# A Nanobody on the Strands of an Archaeal ACT Domain

A phenylalanine stood on one strand of the target, an archaeal ACT domain-containing protein, offering a flat, nonpolar ring amid a mixture of polar and aliphatic side chains. The binder was a nanobody of 112 residues. All structures were computed, and each gain, loss or retention of binding was likewise calculated rather than measured.

Target sequence: MMEIVSVFIQNMPGRLSQIMRELERFAIHGFSISDAGDFGIVQLCVEEPRAAMERLKQHDLIAHLTPALGIGKGDMNTVIEAFEEAGINIDEAIYAAIIDGEPMAVLKVSDTEHALDVLESTGITYR

Starting nanobody: EVQLVESGGGLVQAGGSLRLSCVASGIGARLDFAAWYRQPPGNERDWVATIADDQTKYADSVKGRFTVSRDNAKNTLYLQMNSLEPEDTATYYCWDFDKKIWGQGTLVTVSS

Predicted starting complex, target first:
């Protein structure tokens, strides 16, 4: 089980560049941006998520850790079908993540504990 | 799925106080990363306050008068509103950043 860093951005162009500057020393495996009109959420997959979150908080950025699942690219179709049958939604994804040299999708799901049980039953390796 | 239900709105005189509640229910309902918004009559929805774990942030127009807090045991987000002004009249909504859902809103009317 992985954790991703979610950062709240309110009506302020240039906040993404601030985030990247503050996390310059962290290994960032991937990120995504969600737009909700008045604000945005930047979700980052980083090697040391708690330390990255604390760094951002020290610089007046609101940051939060969210549980997520890392799935190898080759297993995604099987995982999507298994989650569909189990009634589990994939709420968010970072599809272009690279973790330890492996292309992966990092998924935020509607029911994390149920998703883990499903993945265990499939035998698919996850992070 | 997750549902958010706001309550505690009503009619109050200027200078008064109200406490709004937002109760999250459903699998995975936590309100760990959440916000309050408000929509004045005939206007767009405006950001009021955000809470993420132990951090809070407020719009300048409410800073010092409003306090957001969370009760983890009850999956409930609160907005304590003090020194209310007629310009605070709006329908107040809670928003869950993780689930990307809104509540149905609770109307606050502040009379002069």
């Amino acid at each position: 089980m992985m954790e991703i860093v979610s950062v709240f951005i309110q009506n302020m162009p240039g906040r993404l560049s601030q985030i990247m500057r503050e996390l310059e020393r962290f290994a960032i495996h991937g990120f995504s941006i969600s737009d909700a009109g008045d604000f945005g959420i930047v979700q980052l997959c980083v090697e040391e998520p708690r330390a990255a979150m604390e760094r951002l908080k020290q610089h007046d950025l609101i940051a939060h850790l969210t549980p997520a699942l890392g799935i190898g690219k080759g297993d995604m179709n099987t995982v999507i079908e298994a989650f569909e049958e189990a009634g589990i939604n994939i709420d968010e994804a970072i599809y272009a993540a690279i973790i330890d040299g492996e292309p992966m999708a990092v998924l935020k799901v509607s029911d994390t504990e149920h998703a883990l049980d499903v993945l265990e039953s499939t035998g698919i390796t996850y992070r | 799925e997750v549902q958010l239900v706001e309550s505690g709105g009503g009619l109050v005189q200027a200078g008064g106080s109200l406490r709004l509640s937002c109760v999250a229910s459903g699998i995975g309902a936590r309100l760990d990363f959440a916000a309050w918004y408000r929509q004045p009559p005939g206007n767009e929805r405006d950001w009021v306050a955000t809470i993420a774990d132990d951090q809070t942030k407020y719009a300048d127009s409410v800073k010092g008068r409003f306090t957001v807090s969370r009760d983890n045991a009850k999956n409930t987000l609160y907005l304590q509103m003090n020194s209310l002004e007629p310009e605070d009249t709006a329908t107040y909504y809670c928003w869950d950043f993780d689930k990307k859902i809104w509540g149905q809103g609770t109307l606050v009317t502040v009379s002069s």

Numbering runs sequentially along each chain, without an antibody scheme. Every mutation was in the nanobody, and each design was compared with the parent, the best design up to that point.

## The target's aromatic ring and CDR1

The T50I mutation in CDR2 boosted predicted affinity. The starting nanobody had no reliable docking arrangement, whereas I50 settled against target F8. Isoleucine keeps threonine's branching but replaces its hydroxyl with hydrocarbon, probably a better partner for the ring. This design became the parent.

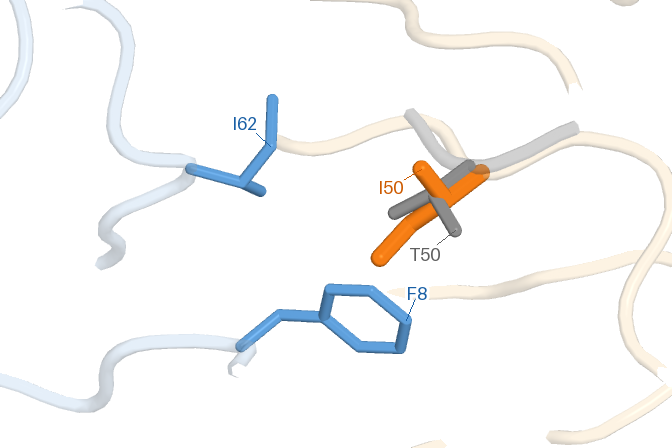
T50I near target F8 and I62, with the old side chain gray, the new one orange and target residues blue. Only one of the repeated predictions is pictured each time, with dashes for its possible hydrogen bonds; the discussion ignores those that don't recur across predictions.

With R30Y in CDR1, the complex seemed about as tightly bound in the model. Neither side chain made a lasting contact with the target, although the nanobody's D98 stopped packing against target K108. The parent was kept.

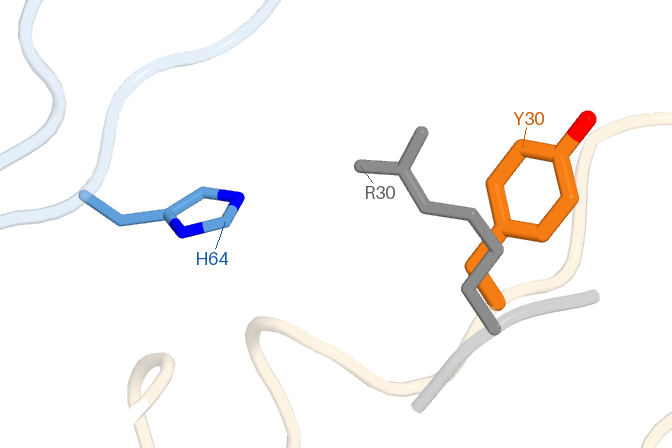
R30Y with target H64.

## CDR2 and the target loop

What Q55L produced was weaker predicted binding. The parent's Q55 lay against target K57 and I62 and hydrogen-bonded to the backbone of target L61. Leucine has no polar group for such a bond, and the mutant could not be placed confidently.

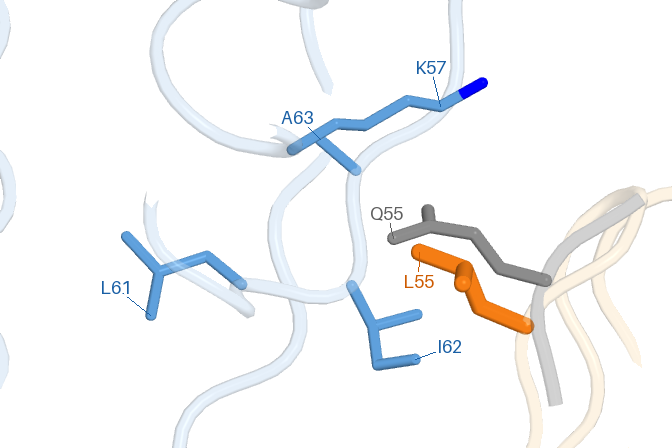
Q55L beside target K57, L61, I62 and A63.

The Q55W mutant also looked like a step backward in computed affinity, and its placement was uncertain. Tryptophan can donate a hydrogen bond, but from a large, rigid ring. Both results suggested that this loop edge suited a slender, flexible amide.

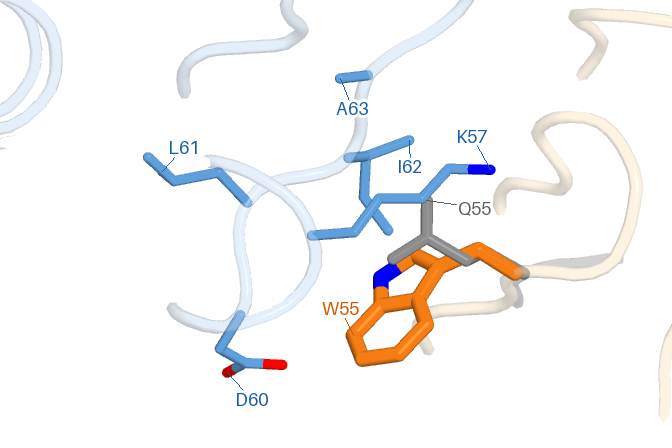
Q55W beside target K57, D60, L61 and I62.

## CDR1, CDR3 and their neighbors

The F33Q/K99R mutations compromised predicted affinity. In the parent, F33 of CDR1 rested on target H64, while K99 of CDR3 only grazed target K108 and S110. No dependable complex emerged. Losing nonpolar surface at 33 may have hurt, but the two effects could not be separated.

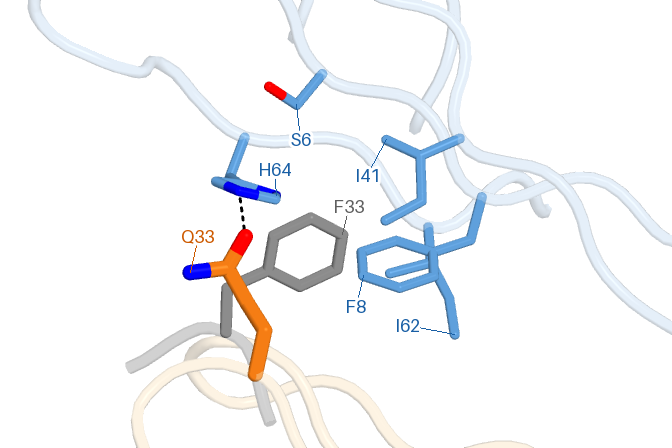
F33Q among target S6, F8, I41 and H64.

With F33M, modelled binding seemed just as tight. Methionine kept the contact with target H64 and also reached S6 and F8. Elsewhere, the nanobody's W47, I50 and D53 gained packing, while its Y37 left target F39 and hydrogen bonds to target L61 and K108 lapsed. The mutation was not retained, but it suggested that position 33 did not need an aromatic ring.

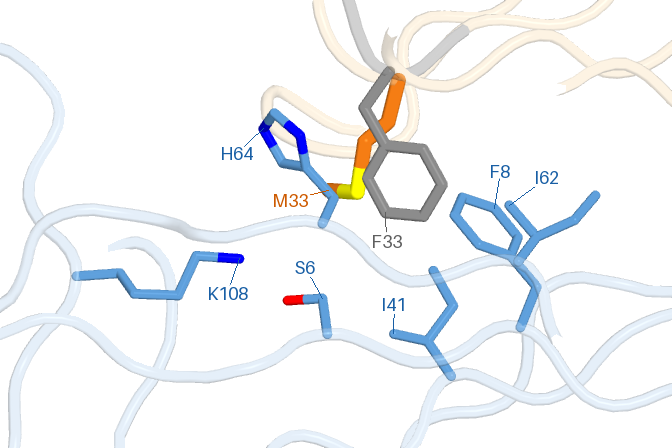
F33M among target S6, F8, I41 and H64.

Q55R/K100S produced weaker predicted binding and no well-defined complex. It replaced the glutamine at the target loop and removed a salt bridge between K100 of CDR3 and target E92. An arginine near target K57 might also have met charge repulsion, though either mutation could have caused the decline.

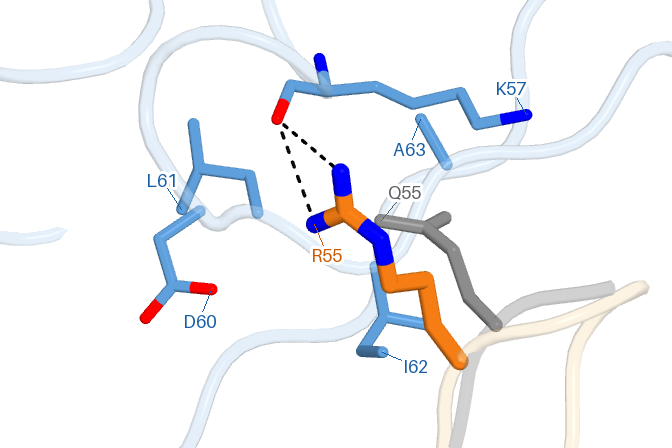
Q55R beside target K57, D60, L61 and I62.

The D98T mutant looked like a wash in the predictions. D98 of CDR3 had hydrogen-bonded to target T66 and met target K108 through packing and a backbone hydrogen bond. Threonine held no persistent contact, so the aspartate appeared dispensable. The parent stayed.

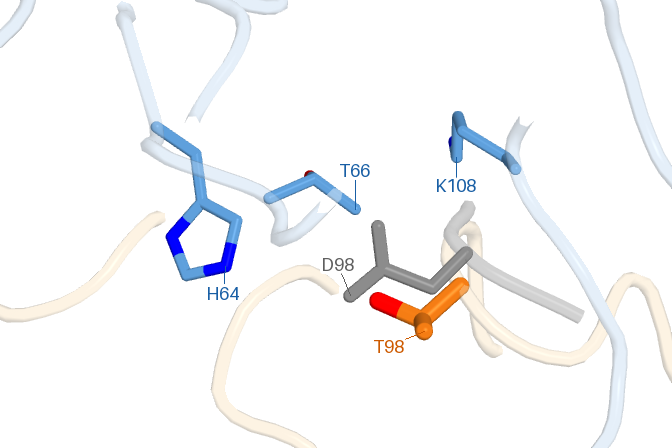
D98T near target H64, T66 and K108.

The F33Y/D98E mutations lowered predicted affinity. One added a hydroxyl to the ring resting on target H64, and the other lengthened the acid beside target T66 and K108. Crowding at either spot was plausible, but with the docking unresolved, neither could be singled out.

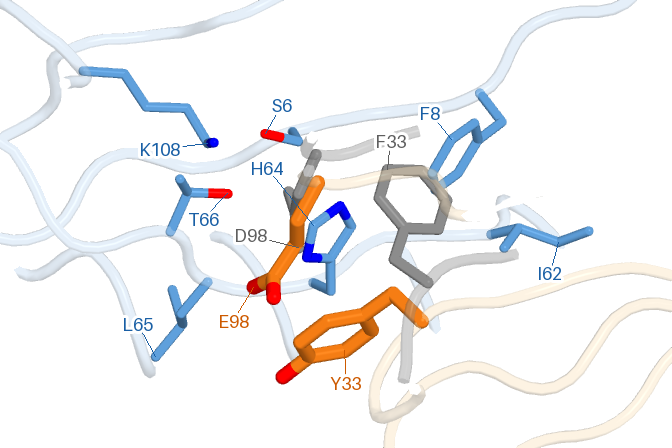
F33Y/D98E with target F8, H64, T66 and K108.

With A52W in CDR2, the modelled complex seemed more loosely bound. Alanine had just brushed target I62 and A63, and the tryptophan mutant found no convincing position. That light contact probably reflected a narrow gap with no room for an indole.

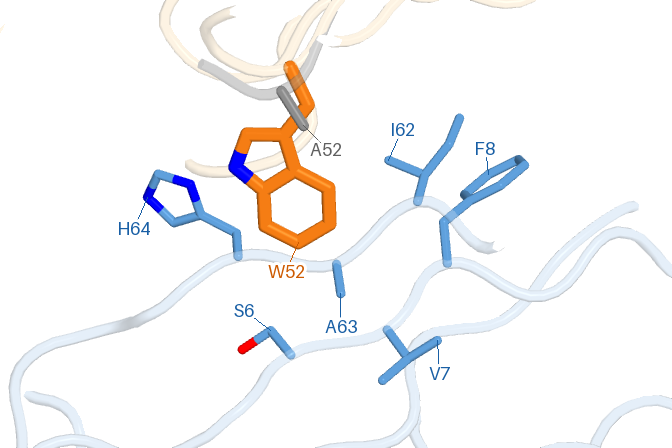
A52W near target F8, I62, A63 and H64.

## CDR3 across the strands

What F97Y/K100N produced was tighter predicted binding. F97 of CDR3 had packed against target F39 and I41. Tyrosine kept I41, extended to target S6, T66 and K108, hydrogen-bonded to S6 and Q43, and made a backbone hydrogen bond with K108. Its hydroxyl seemed suited to a patch mixing polar and nonpolar groups.

N100, meanwhile, exchanged lysine's salt bridge with target E92 for packing and a hydrogen bond with target D91. The nanobody's W95 reached target I41, and its D98 replaced D53 as the hydrogen-bond partner of target H64. Credit belonged to the pair, and both mutations were carried forward.

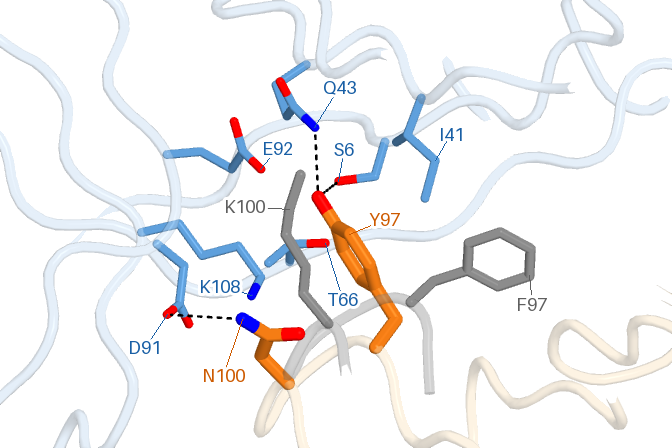
F97Y/K100N with target S6, I41, Q43, D91, E92 and K108.

The F33V/D98P mutant looked like an improvement in computed affinity. In this parent, F33 touched target S6, I41 and H64, whereas the smaller valine touched F8 and H64. Proline gave up aspartate's contacts with H64 but kept the backbone hydrogen bond to target K108.

The nanobody's D53 regained its bond to target H64, its Y97 reached target F8, and its D46 no longer sat near the like-charged target D38, although framework Y37 and W47 lost some packing. Valine may have made room while proline stiffened CDR3. The double mutant became the parent.

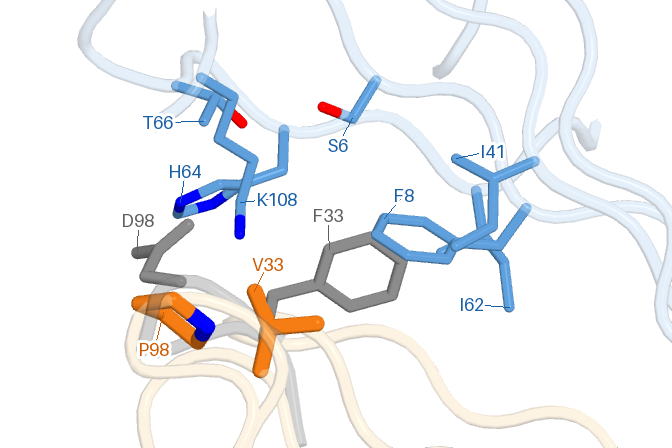
F33V/D98P with target F8, I41, H64 and K108.

The V33K/N100R mutations severely compromised predicted affinity and left the docking uncertain. Lysine brought a charge to the position between target F8 and H64, while arginine replaced the compact amide bonded to target D91. Burying the charge or accommodating the longer arginine could each have been costly.

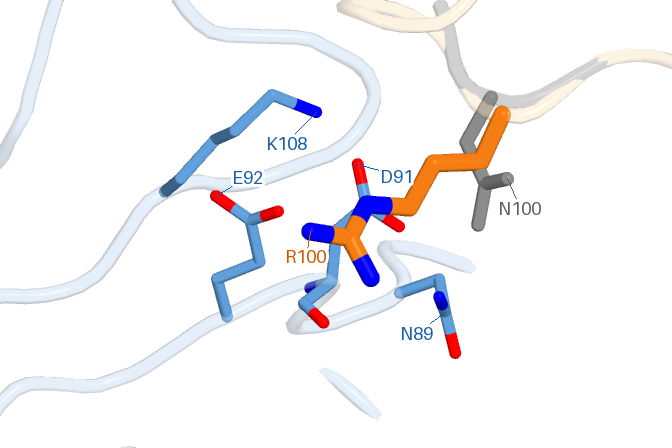
N100R, laid onto the parent's pose, near target N89, D91, E92 and K108.

With Y97L/N100H, the complex seemed far more loosely bound in the calculations, and no trustworthy arrangement was found. Y97 had spanned target S6, F8, I41, T66, E92 and K108, hydrogen-bonding to S6 and E92. Leucine lacks both its reach and its hydroxyl, though histidine may also have disturbed the contact with target D91.

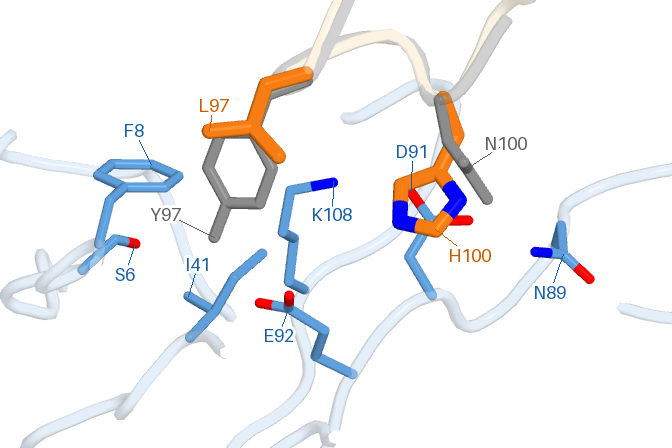
Y97L/N100H, laid onto the parent's pose, with target S6, F8, I41, D91 and K108.

## The flanks of CDR2 and CDR3

K57I/N100Q produced much weaker predicted binding. In CDR2, the nanobody's K57 had packed on target I62 close to the like-charged target R15, and isoleucine kept the packing while removing that charge. Glutamine at 100 still touched target D91 but lost the hydrogen bond. The nanobody's Y97 also stopped packing on target S6, and its D46 again approached target D38. The lost bond may have mattered, but neither mutation was tested alone.

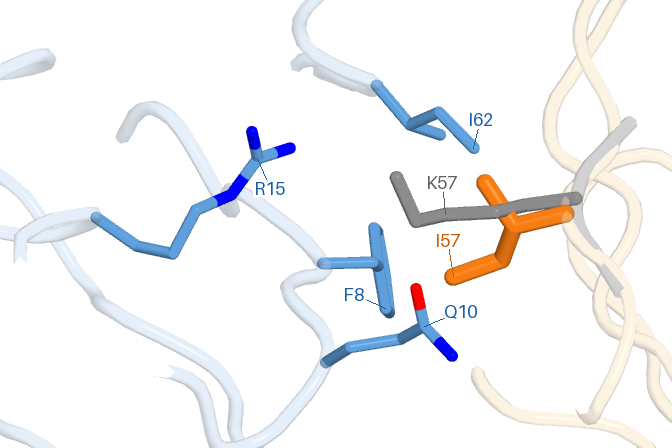
K57I near target F8, Q10, R15 and I62.

The Y58E mutant, altered in CDR2, looked like an improvement in predicted binding. Tyrosine had only skimmed target Q10, and glutamate made no consistent contact, so the contacts did not explain the gain. The mutation joined the parent.

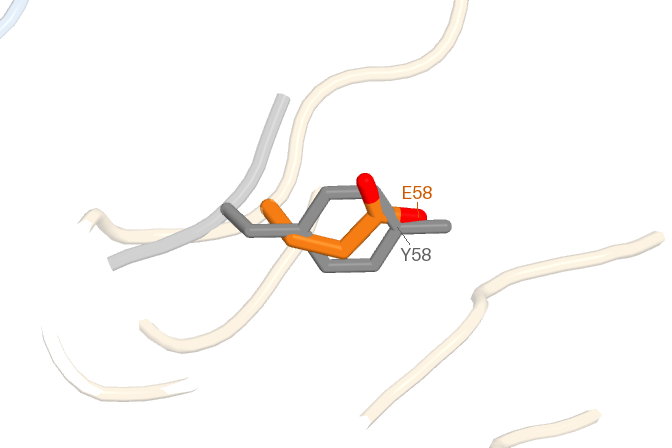
Y58E, with no target residue close enough to be drawn.

The P98E mutation reduced predicted affinity. Glutamate preserved the backbone hydrogen bond to target K108 and added a bond to target H64. That addition may not have repaid the cost of desolvating a long, flexible acid and giving up proline's rigidity. Proline was kept.

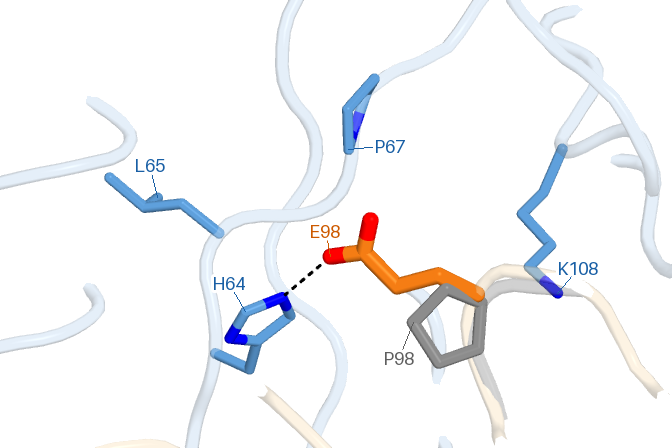
P98E near target H64, L65, P67 and K108.

## The whole interface

The best design carried F33V/T50I/Y58E/F97Y/D98P/K100N. It was predicted to bind far better than the starting nanobody, with a confidently modelled interface.

Final nanobody: EVQLVESGGGLVQAGGSLRLSCVASGIGARLDVAAWYRQPPGNERDWVAIIADDQTKEADSVKGRFTVSRDNAKNTLYLQMNSLEPEDTATYYCWDYPKNIWGQGTLVTVSS

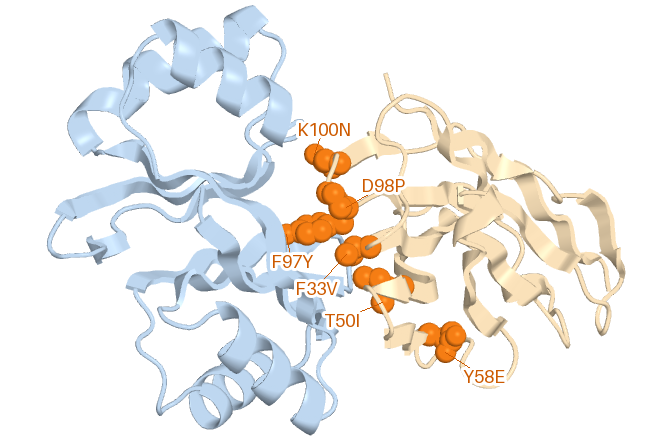
The final complex, with the target pale blue, the nanobody pale orange and side chains that differ from the start as orange spheres.

The predictions favored nonpolar cover for target F8, supplied by the nanobody's I50, V33 and Y97, with framework W47 nearby on target Q10 and F39. In CDR3, they favored a combination of tyrosine at 97 bonded to target S6, proline at 98 with a backbone bond to target K108, and asparagine at 100 bonded to target D91.

In CDR2, the preferred arrangement had a small residue at 52 and glutamine at 55 meeting the backbone of target L61 and A63. The nanobody's D53 bonded to target H64, its D54 formed a salt bridge with target K57, and its own K57 packed on target I62. Glutamate was favored at 58 for reasons that remained unclear.

The predictions argued against tryptophan at 52, leucine or tryptophan at 55, and glutamate at 98. Polar or charged residues at 33, leucine at 97 and larger replacements for N100 also appeared best avoided, although that evidence came only from paired mutations.